The target is the glutaredoxin domain of human thioredoxin reductase 3.

Target sequence: RRHLVGLIERSRVVIFSKSYCPHSTRVKELFSSLGVECNVLELDQVDDGARVQEVLSEITNQKTVPNIFVNKVHVGGCDQTFQAYQSGLLQKLLQEDLAYD

Starting binder sequence: GDEGLEEEEREELMEEVRRLMREAIHAVEVEGDEEKALAIFREIRKKVSLEFMIKAQAELRAMVAGMPRGLRVAELFAEVAAARSQ

Folding the sequences together gives this model.
Amino acid sequence: RRHLVGLIERSRVVIFSKSYCPHSTRVKELFSSLGVECNVLELDQVDDGARVQEVLSEITNQKTVPNIFVNKVHVGGCDQTFQAYQSGLLQKLLQEDLAYD
Amino acid sequence: GDEGLEEEEREELMEEVRRLMREAIHAVEVEGDEEKALAIFREIRKKVSLEFMIKAQAELRAMVAGMPRGLRVAELFAEVAAARSQ
């Protein structure tokens, strides 16, 4: 529902994950190494987690977790997040938030 | 009336967005003009909601898959999408 889009809009980083997913841990560690706090939603621990994952699939074409957004932009899963970091894109998306200062 | 208008308007909007994305792709791939692509992406952002921008991003990724500068086009779209509303 619209709550999902609102969370994406107001969060610097939101990670949709499942508590047992090791790929989610790698991504969280990456953001921690950059000094960036993440808003993490563990889909296996919320009542409507399956519905949230379904909506994410509809709007992003990604069915998997982790599913990462930075400053309203869909980054993708674990591989795409690390690729964005290696290319400099991730850092640039994070700086877009700083430019609002 | 109002029944079906939102659906028809959304489809028309998505078709216009696809046309604009093709123009932006052409600007980068053929003309080497990133500023033109950015201007087009800013126009898209003005016309659509955040949810629609996310869907448009997914469409753009598919459209540029395998293109020489496809990743760059997608990066330009992402930069516009991340920028604050003004």
């Amino acid at each position: 529902r619209r709550h999902l889009v609102g969370l994406i809009e107001r969060s610097r980083v939101v990670i949709f994950s499942k508590s047992y997913c090791p790929h989610s841990t790698r991504v969280k560690e990456l953001f921690s190494s950059l000094g960036v706090e993440c808003n993490v939603l563990e889909l296996d621990q919320v009542d409507d987690g399956a519905r949230v994952q379904e909506v994410l699939s509809e709007i992003t074409n990604q069915k998997t977790v982790p599913n990462i957004f930075v400053n309203k932009v869909h980054v993708g899963g674990c591989d795409q997040t690390f690729q964005a970091y290696q290319s400099g894109l991730l850092q640039k998306l994070l700086q877009e938030d700083l430019a609002y200062d | 009336g109002d029944e079906g208008l939102e659906e028809e308007e959304r489809e028309e909007l998505m078709e216009e967005v696809r046309r604009l994305m093709r123009e932006a792709i052409h600007a980068v791939e053929v003309e080497g003009d990133e500023e033109k692509a950015l201007a087009i992406f800013r126009e898209i952002r003005k016309k659509v909601s955040l949810e629609f921008m996310i869907k448009a991003q997914a469409e753009l990724r598919a459209m540029v898959a395998g293109m020489p500068r496809g990743l760059r086009v997608a990066e330009l779209f992402a930069e516009v999408a991340a920028a604050r509303s003004q």

All structures and binding changes here are computed predictions, not laboratory measurements.

## Variant 1

Problem: The binder takes L to W at position 50, I to W at 54, E to W at 75 and A to Y at 78. On the target, the original residues respectively touch V5, E9 and K72; I8, I59 and F69; L89; and, faintly, V73 and L93. Would this improve on the starting design?

Solution: No, a large setback is predicted. No reliable binding arrangement emerges, possibly because the aromatic rings overcrowd the interface.

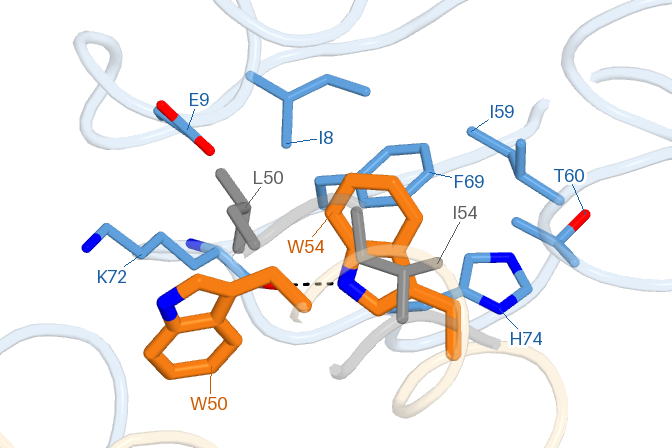
W at binder positions 50 and 54 near target I8, I59 and F69, with old side chains gray, new ones orange and target residues blue. In every panel, a dashed line is a polar contact in that particular model; some don't hold up in repeat predictions, and the text doesn't count them.

## Variant 2

Problem: The mutations are E to W at position 51, A to F at 78, A to T at 82 and R to I at 84. Binder E51 salt-bridges target R2 and touches V5 and I59, binder A82 meets target E96, and the others make glancing contacts. Should binding be worse than at the start?

Solution: Yes, it should be far worse. The binder cannot be placed with confidence; added bulk and the lost charge are plausible causes.

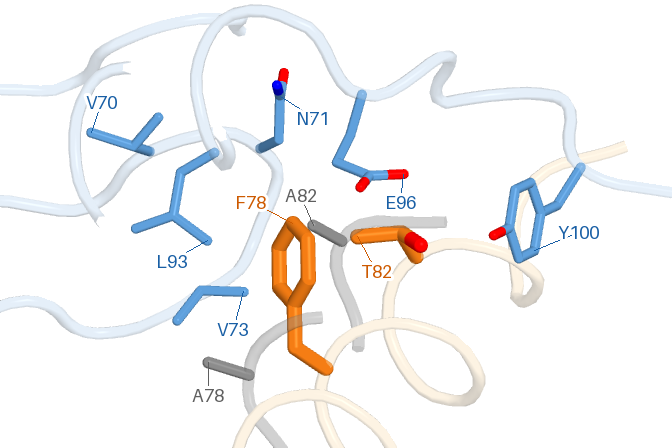
Binder mutations to F78 and T82, with target V73, L93 and E96.

## Variant 3

Problem: The binder takes A to M at position 81, R to K at 84 and S to N at 85. Its A81 grazes target N71, K72 and V73, its R84 grazes target A99 and Y100, and its S85 has no lasting contact. How does binding compare with the start?

Solution: It is predicted to be better, making this the best design so far. Binder M81 rests on target V73, and binder K84 on target E96. Methionine's longer hydrophobic reach may help, though its effect is not isolated.

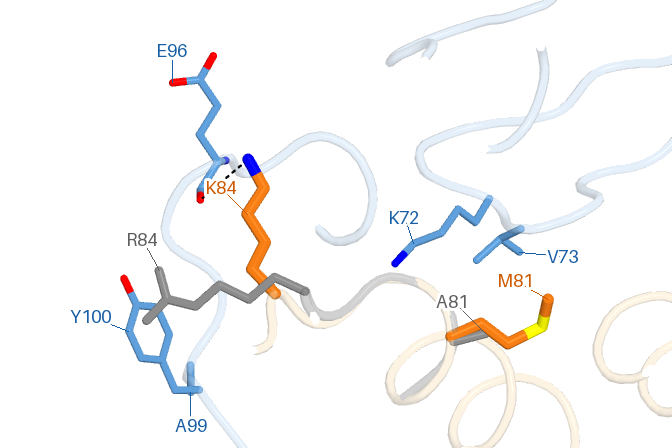
Binder mutations to M81 and K84, with target V73 and E96.

## Variant 4

Problem: The mutations are E to W at position 51, I to F at 54, R to H at 61 and M to L at 81. On the target, the old residues respectively salt-bridge R1, cover the I8, I59 and F69 patch, hydrogen-bond to H74 and touch V73. Would this improve on variant 3?

Solution: No, it is a large predicted setback. Both aromatic replacements at 51 and 54 spread across more target surface and binder L81 keeps target V73, but binder H61 loses target H74. Extra packing may not repay the hydrogen bonds that the longer arginine supplies.

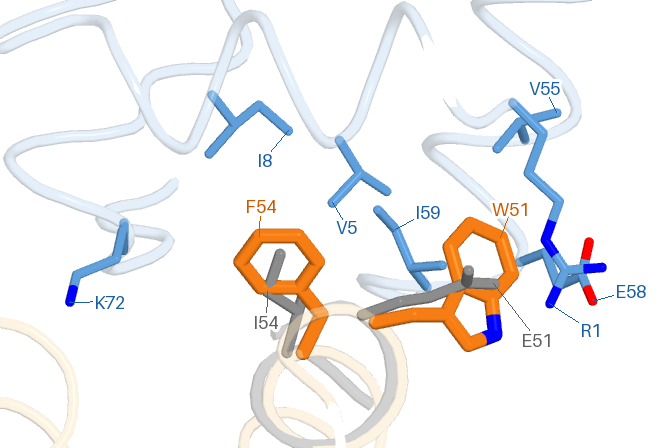
Binder mutations to W51 and F54, with target R1, V5, I8 and I59.

## Variant 5

Problem: The binder takes R to K at position 45, I to L at 54 and E to Q at 79. Its R45 and E79 salt-bridge target D101 and K92 respectively, while its I54 covers the hydrophobic patch. Should it bind worse than variant 3?

Solution: No, predicted binding is about the same, so variant 3 stays. Binder L54 covers the same patch. Both salt bridges disappear, suggesting neither is essential.

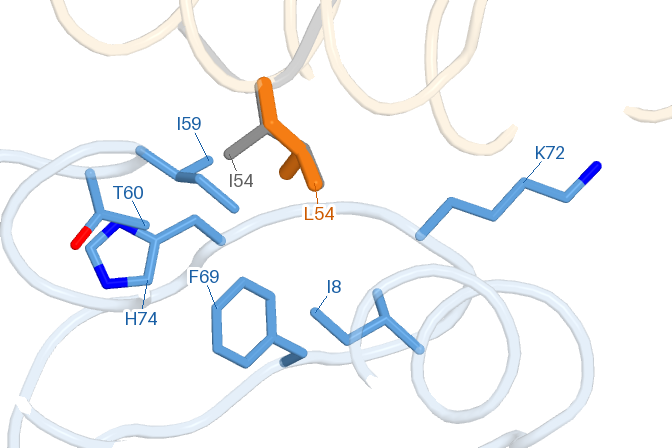
I to L at binder position 54, with target I8, I59 and F69.

## Variant 6

Problem: The mutations are G to S at position 1, L to K at 38, I to L at 54 and E to M at 79. The first two sites lack stable contacts; the others meet the target's hydrophobic patch and K92. How does binding compare with variant 3?

Solution: It is modelled as slightly better, and these mutations carry forward. Binder L54 retains the patch, K38 brushes target D101, and M79 skims the target around K92 without a salt bridge. These contacts do not clearly explain the gain.

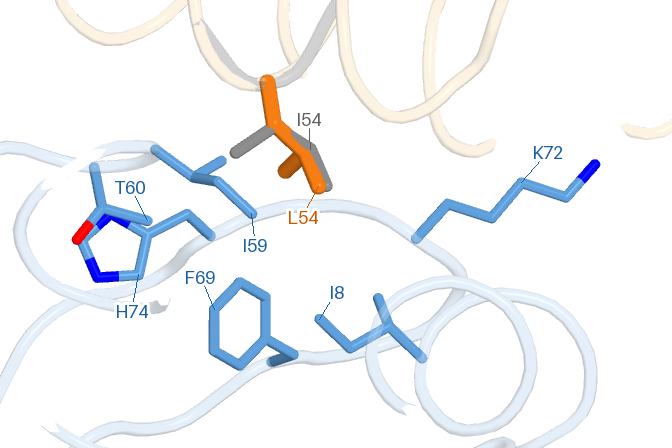
I to L at binder position 54, beside target I8, I59 and F69.

## Variant 7

Problem: The binder takes E to D at position 34, K to M at 38, M to L at 79 and K to P at 84. Its K38 brushes target D101 and its M79 skims target L89, K92, L93 and D101; the others currently lack stable contacts. Would this improve on variant 6?

Solution: No, the prediction is a lateral change. Binder L79 settles against target L89 and K92, but closer packing here appears to add little.

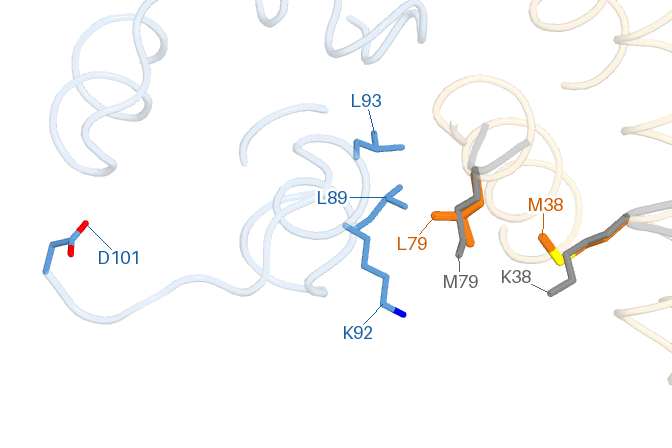
Binder mutations to M38 and L79, with target L89, K92 and D101.

## Variant 8

Problem: The mutations are E to R at position 16, R to K at 45 and A to Q at 62, all sites without lasting target contact. Should binding be worse than for variant 6?

Solution: No, it should be about the same. Binder Q62 reaches target N61, perhaps too lightly to matter.

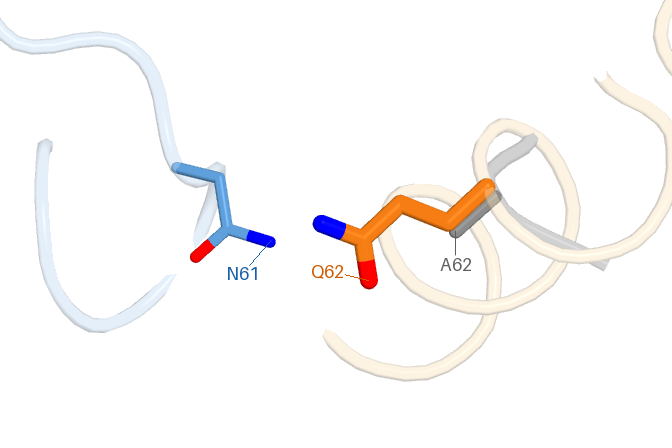
A to Q at binder position 62, with target N61.

## Variant 9

Problem: The binder takes E to S at position 6, K to M at 38 and K to P at 84. Of these residues, only K38 reaches the target, at D101. How does binding compare with variant 6?

Solution: It is predicted to be comparable. Binder P84 lies against target Q95 and A99, a peripheral contact that seems to contribute little.

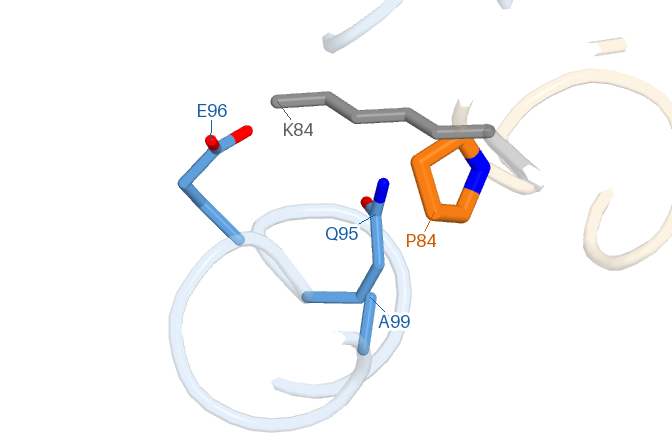
K to P at binder position 84, with target Q95, E96 and A99.

## Variant 10

Problem: The mutations are L to V at position 50, E to M at 51 and Q to Y at 57. Binder L50 touches target V5, E9 and K72, E51 salt-bridges target R1, and Q57 hydrogen-bonds to the target's H74 backbone. Would this improve on variant 6?

Solution: No, a large setback is expected, with no dependable model of the complex. Shortening a hydrophobic side chain while replacing both polar partners probably removes too much support.

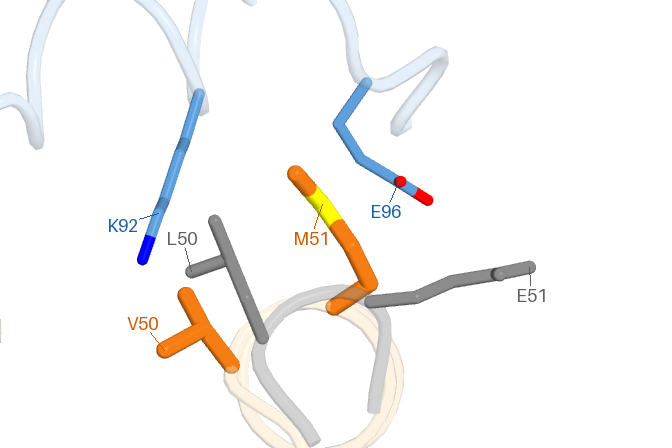
Binder mutations to V50 and M51, with the old binder overlaid on the new pose and target K92 and E96 drawn.

## Variant 11

Problem: The binder takes M to L at position 21, R to K at 45, F to Y at 77 and M to I at 79. Among these, only M79 meets the target, lightly, around K92. Should it bind worse than variant 6?

Solution: No, computed binding is about the same. Binder I79 grazes target L89, K92 and L93, so these conservative changes likely leave the main interface intact.

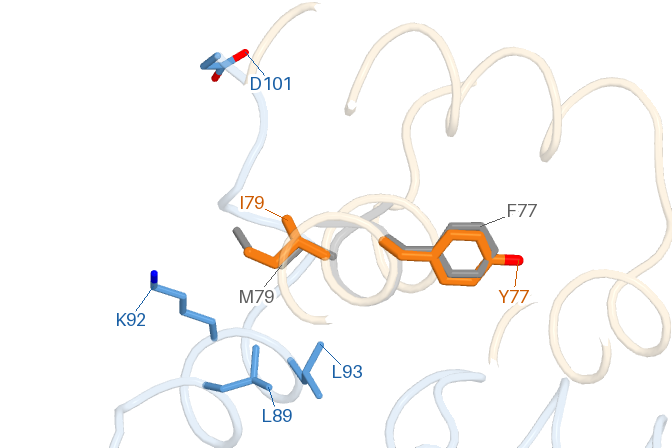
Binder mutations to Y77 and I79, with target L89, K92 and L93.

## Variant 12

Problem: The mutations are L to M at position 5, M to L at 21 and R to G at 69. None of these sites steadily touches the target. How does binding compare with variant 6?

Solution: It is modelled as comparable. The replacements also stay off the target, and a new salt bridge from binder K84 to target E96 brings no evident benefit.

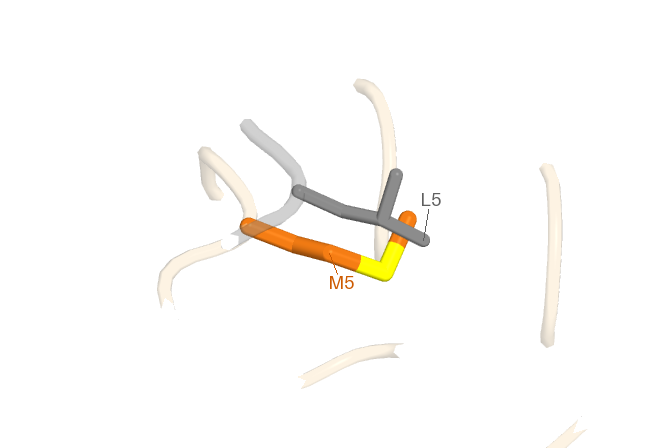
L to M at binder position 5, with no target residue near enough to draw.

## Variant 13

Problem: The binder takes A to Q at position 62, M to I at 79 and K to P at 84. Only M79 among them skims the target, near K92. Would this improve on variant 6?

Solution: No, it is a sideways move in predicted binding. Binder I79 meets target K92 and L98, and P84 meets target A99, while binder L54 loses target I8. Gains and losses may cancel.

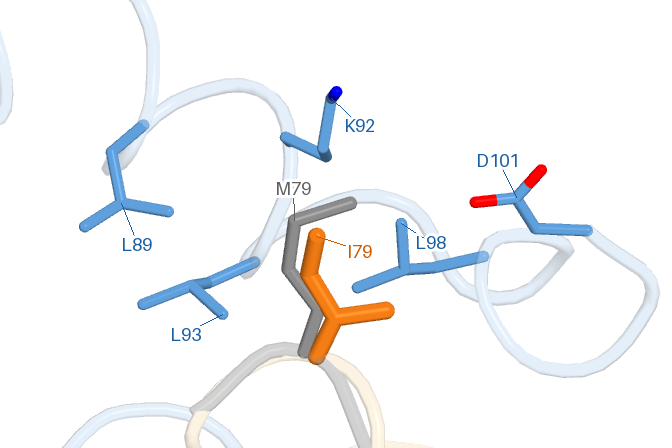
M to I at binder position 79, with target K92 and L98.

## Variant 14

Problem: The mutations are M to A at position 53, A to Q at 62, R to K at 69 and M to L at 79. Again, only binder M79 brushes the target. Should binding be worse than for variant 6?

Solution: Yes, it is predicted to be worse. Binder L79 contacts target L89, K92 and Y100, but binder A78 and M81 both lose target V73. Since the other positions tolerate changes in earlier variants, shortening binder M53 is the likeliest cause, perhaps by removing support between helices.

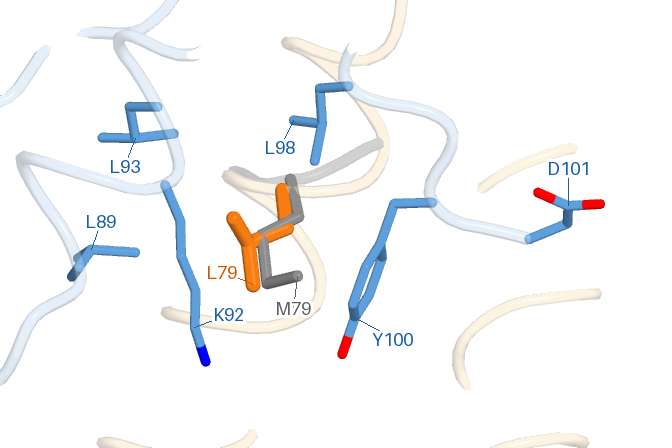
M to L at binder position 79, with target L89, K92 and Y100.

## Variant 15

Problem: The binder takes E to S at position 6, R to K at 45 and A to Q at 62, replacing residues without stable target contacts. How does binding compare with variant 6?

Solution: It is computed to be slightly better, and this becomes the best design so far. Binder Q62 just reaches target N61, but it does so in variant 8 too, so the contacts leave the gain unexplained.

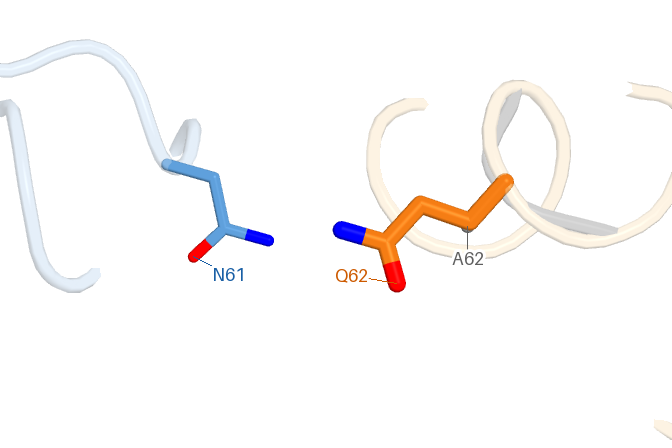
A to Q at binder position 62, beside target N61.

## Variant 16

Problem: The mutations are E to M at position 51, L to Y at 54 and Q to H at 57. The old residues respectively engage the target's R1, hydrophobic patch and H74 backbone. Would this improve on variant 15?

Solution: No, a large setback is predicted. Binder M51 keeps target V5 and I59 but loses the salt bridge. Binder Y54 hydrogen-bonds to the target's K72 backbone but leaves I8, and binder H57 merely grazes target V73 and H74. New hydrogen bonds apparently cannot make up for these losses.

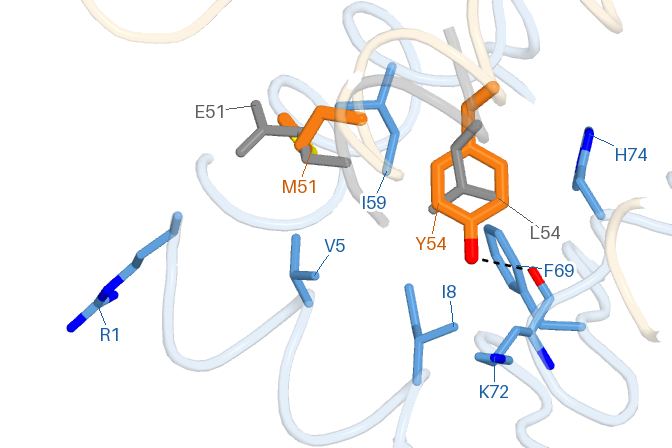
Binder mutations to M51 and Y54, with target R1, I8, I59 and K72.

## Variant 17

Problem: The binder takes K to W at position 55, Q to T at 57 and K to H at 84. On the target, the old residues respectively touch I59, hydrogen-bond to H74 and salt-bridge D97. Should it bind worse than variant 15?

Solution: Yes, it should bind far worse. Binder W55 and T57 only brush target I59 and H74, binder H84 shifts to target E96, and binder E51 and L54 lose some packing. Threonine may be too short for the backbone hydrogen bond, and tryptophan may displace its neighbors.

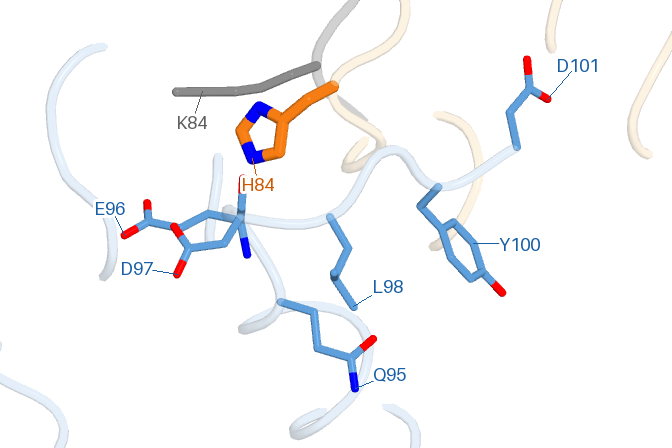
K to H at binder position 84, with target E96 and D97.

## What the predictions favor

Variant 15 is the best overall, with far better predicted binding than the start. It combines the mutations of variants 3, 6 and 15.

Final sequence: SDEGLSEEEREELMEEVRRLMREAIHAVEVEGDEEKAKAIFREIKKKVSLEFMLKAQAELRQMVAGMPRGLRVAELFAMVMAAKNQ

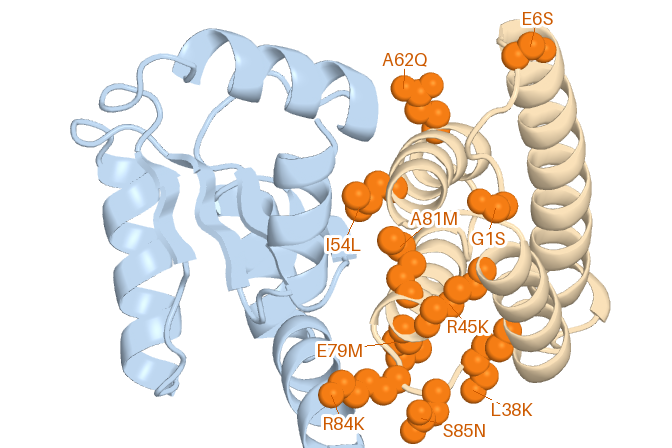
The final complex, with the target pale blue, the binder pale orange and side chains changed from the start as orange spheres.

The predictions favor aliphatic side chains on the binder's third helix: L50 against target V5, and L or I at 54 against target I8, I59 and F69. Around these, they favor acidic E51 paired with target R1, and long hydrogen-bond donors, Q57 and R61, reaching target H74. On the fourth helix, they favor small A78 and flexible, hydrophobic M81 against target V73, while binder positions 45, 79 and 84 accept some variety.

They disfavor aromatic bulk at binder positions 50, 51, 54, 55 and 78, loss of the hydrogen bonds to target H74, and possibly shortening binder M53, although each warning rests on mutations made in combination.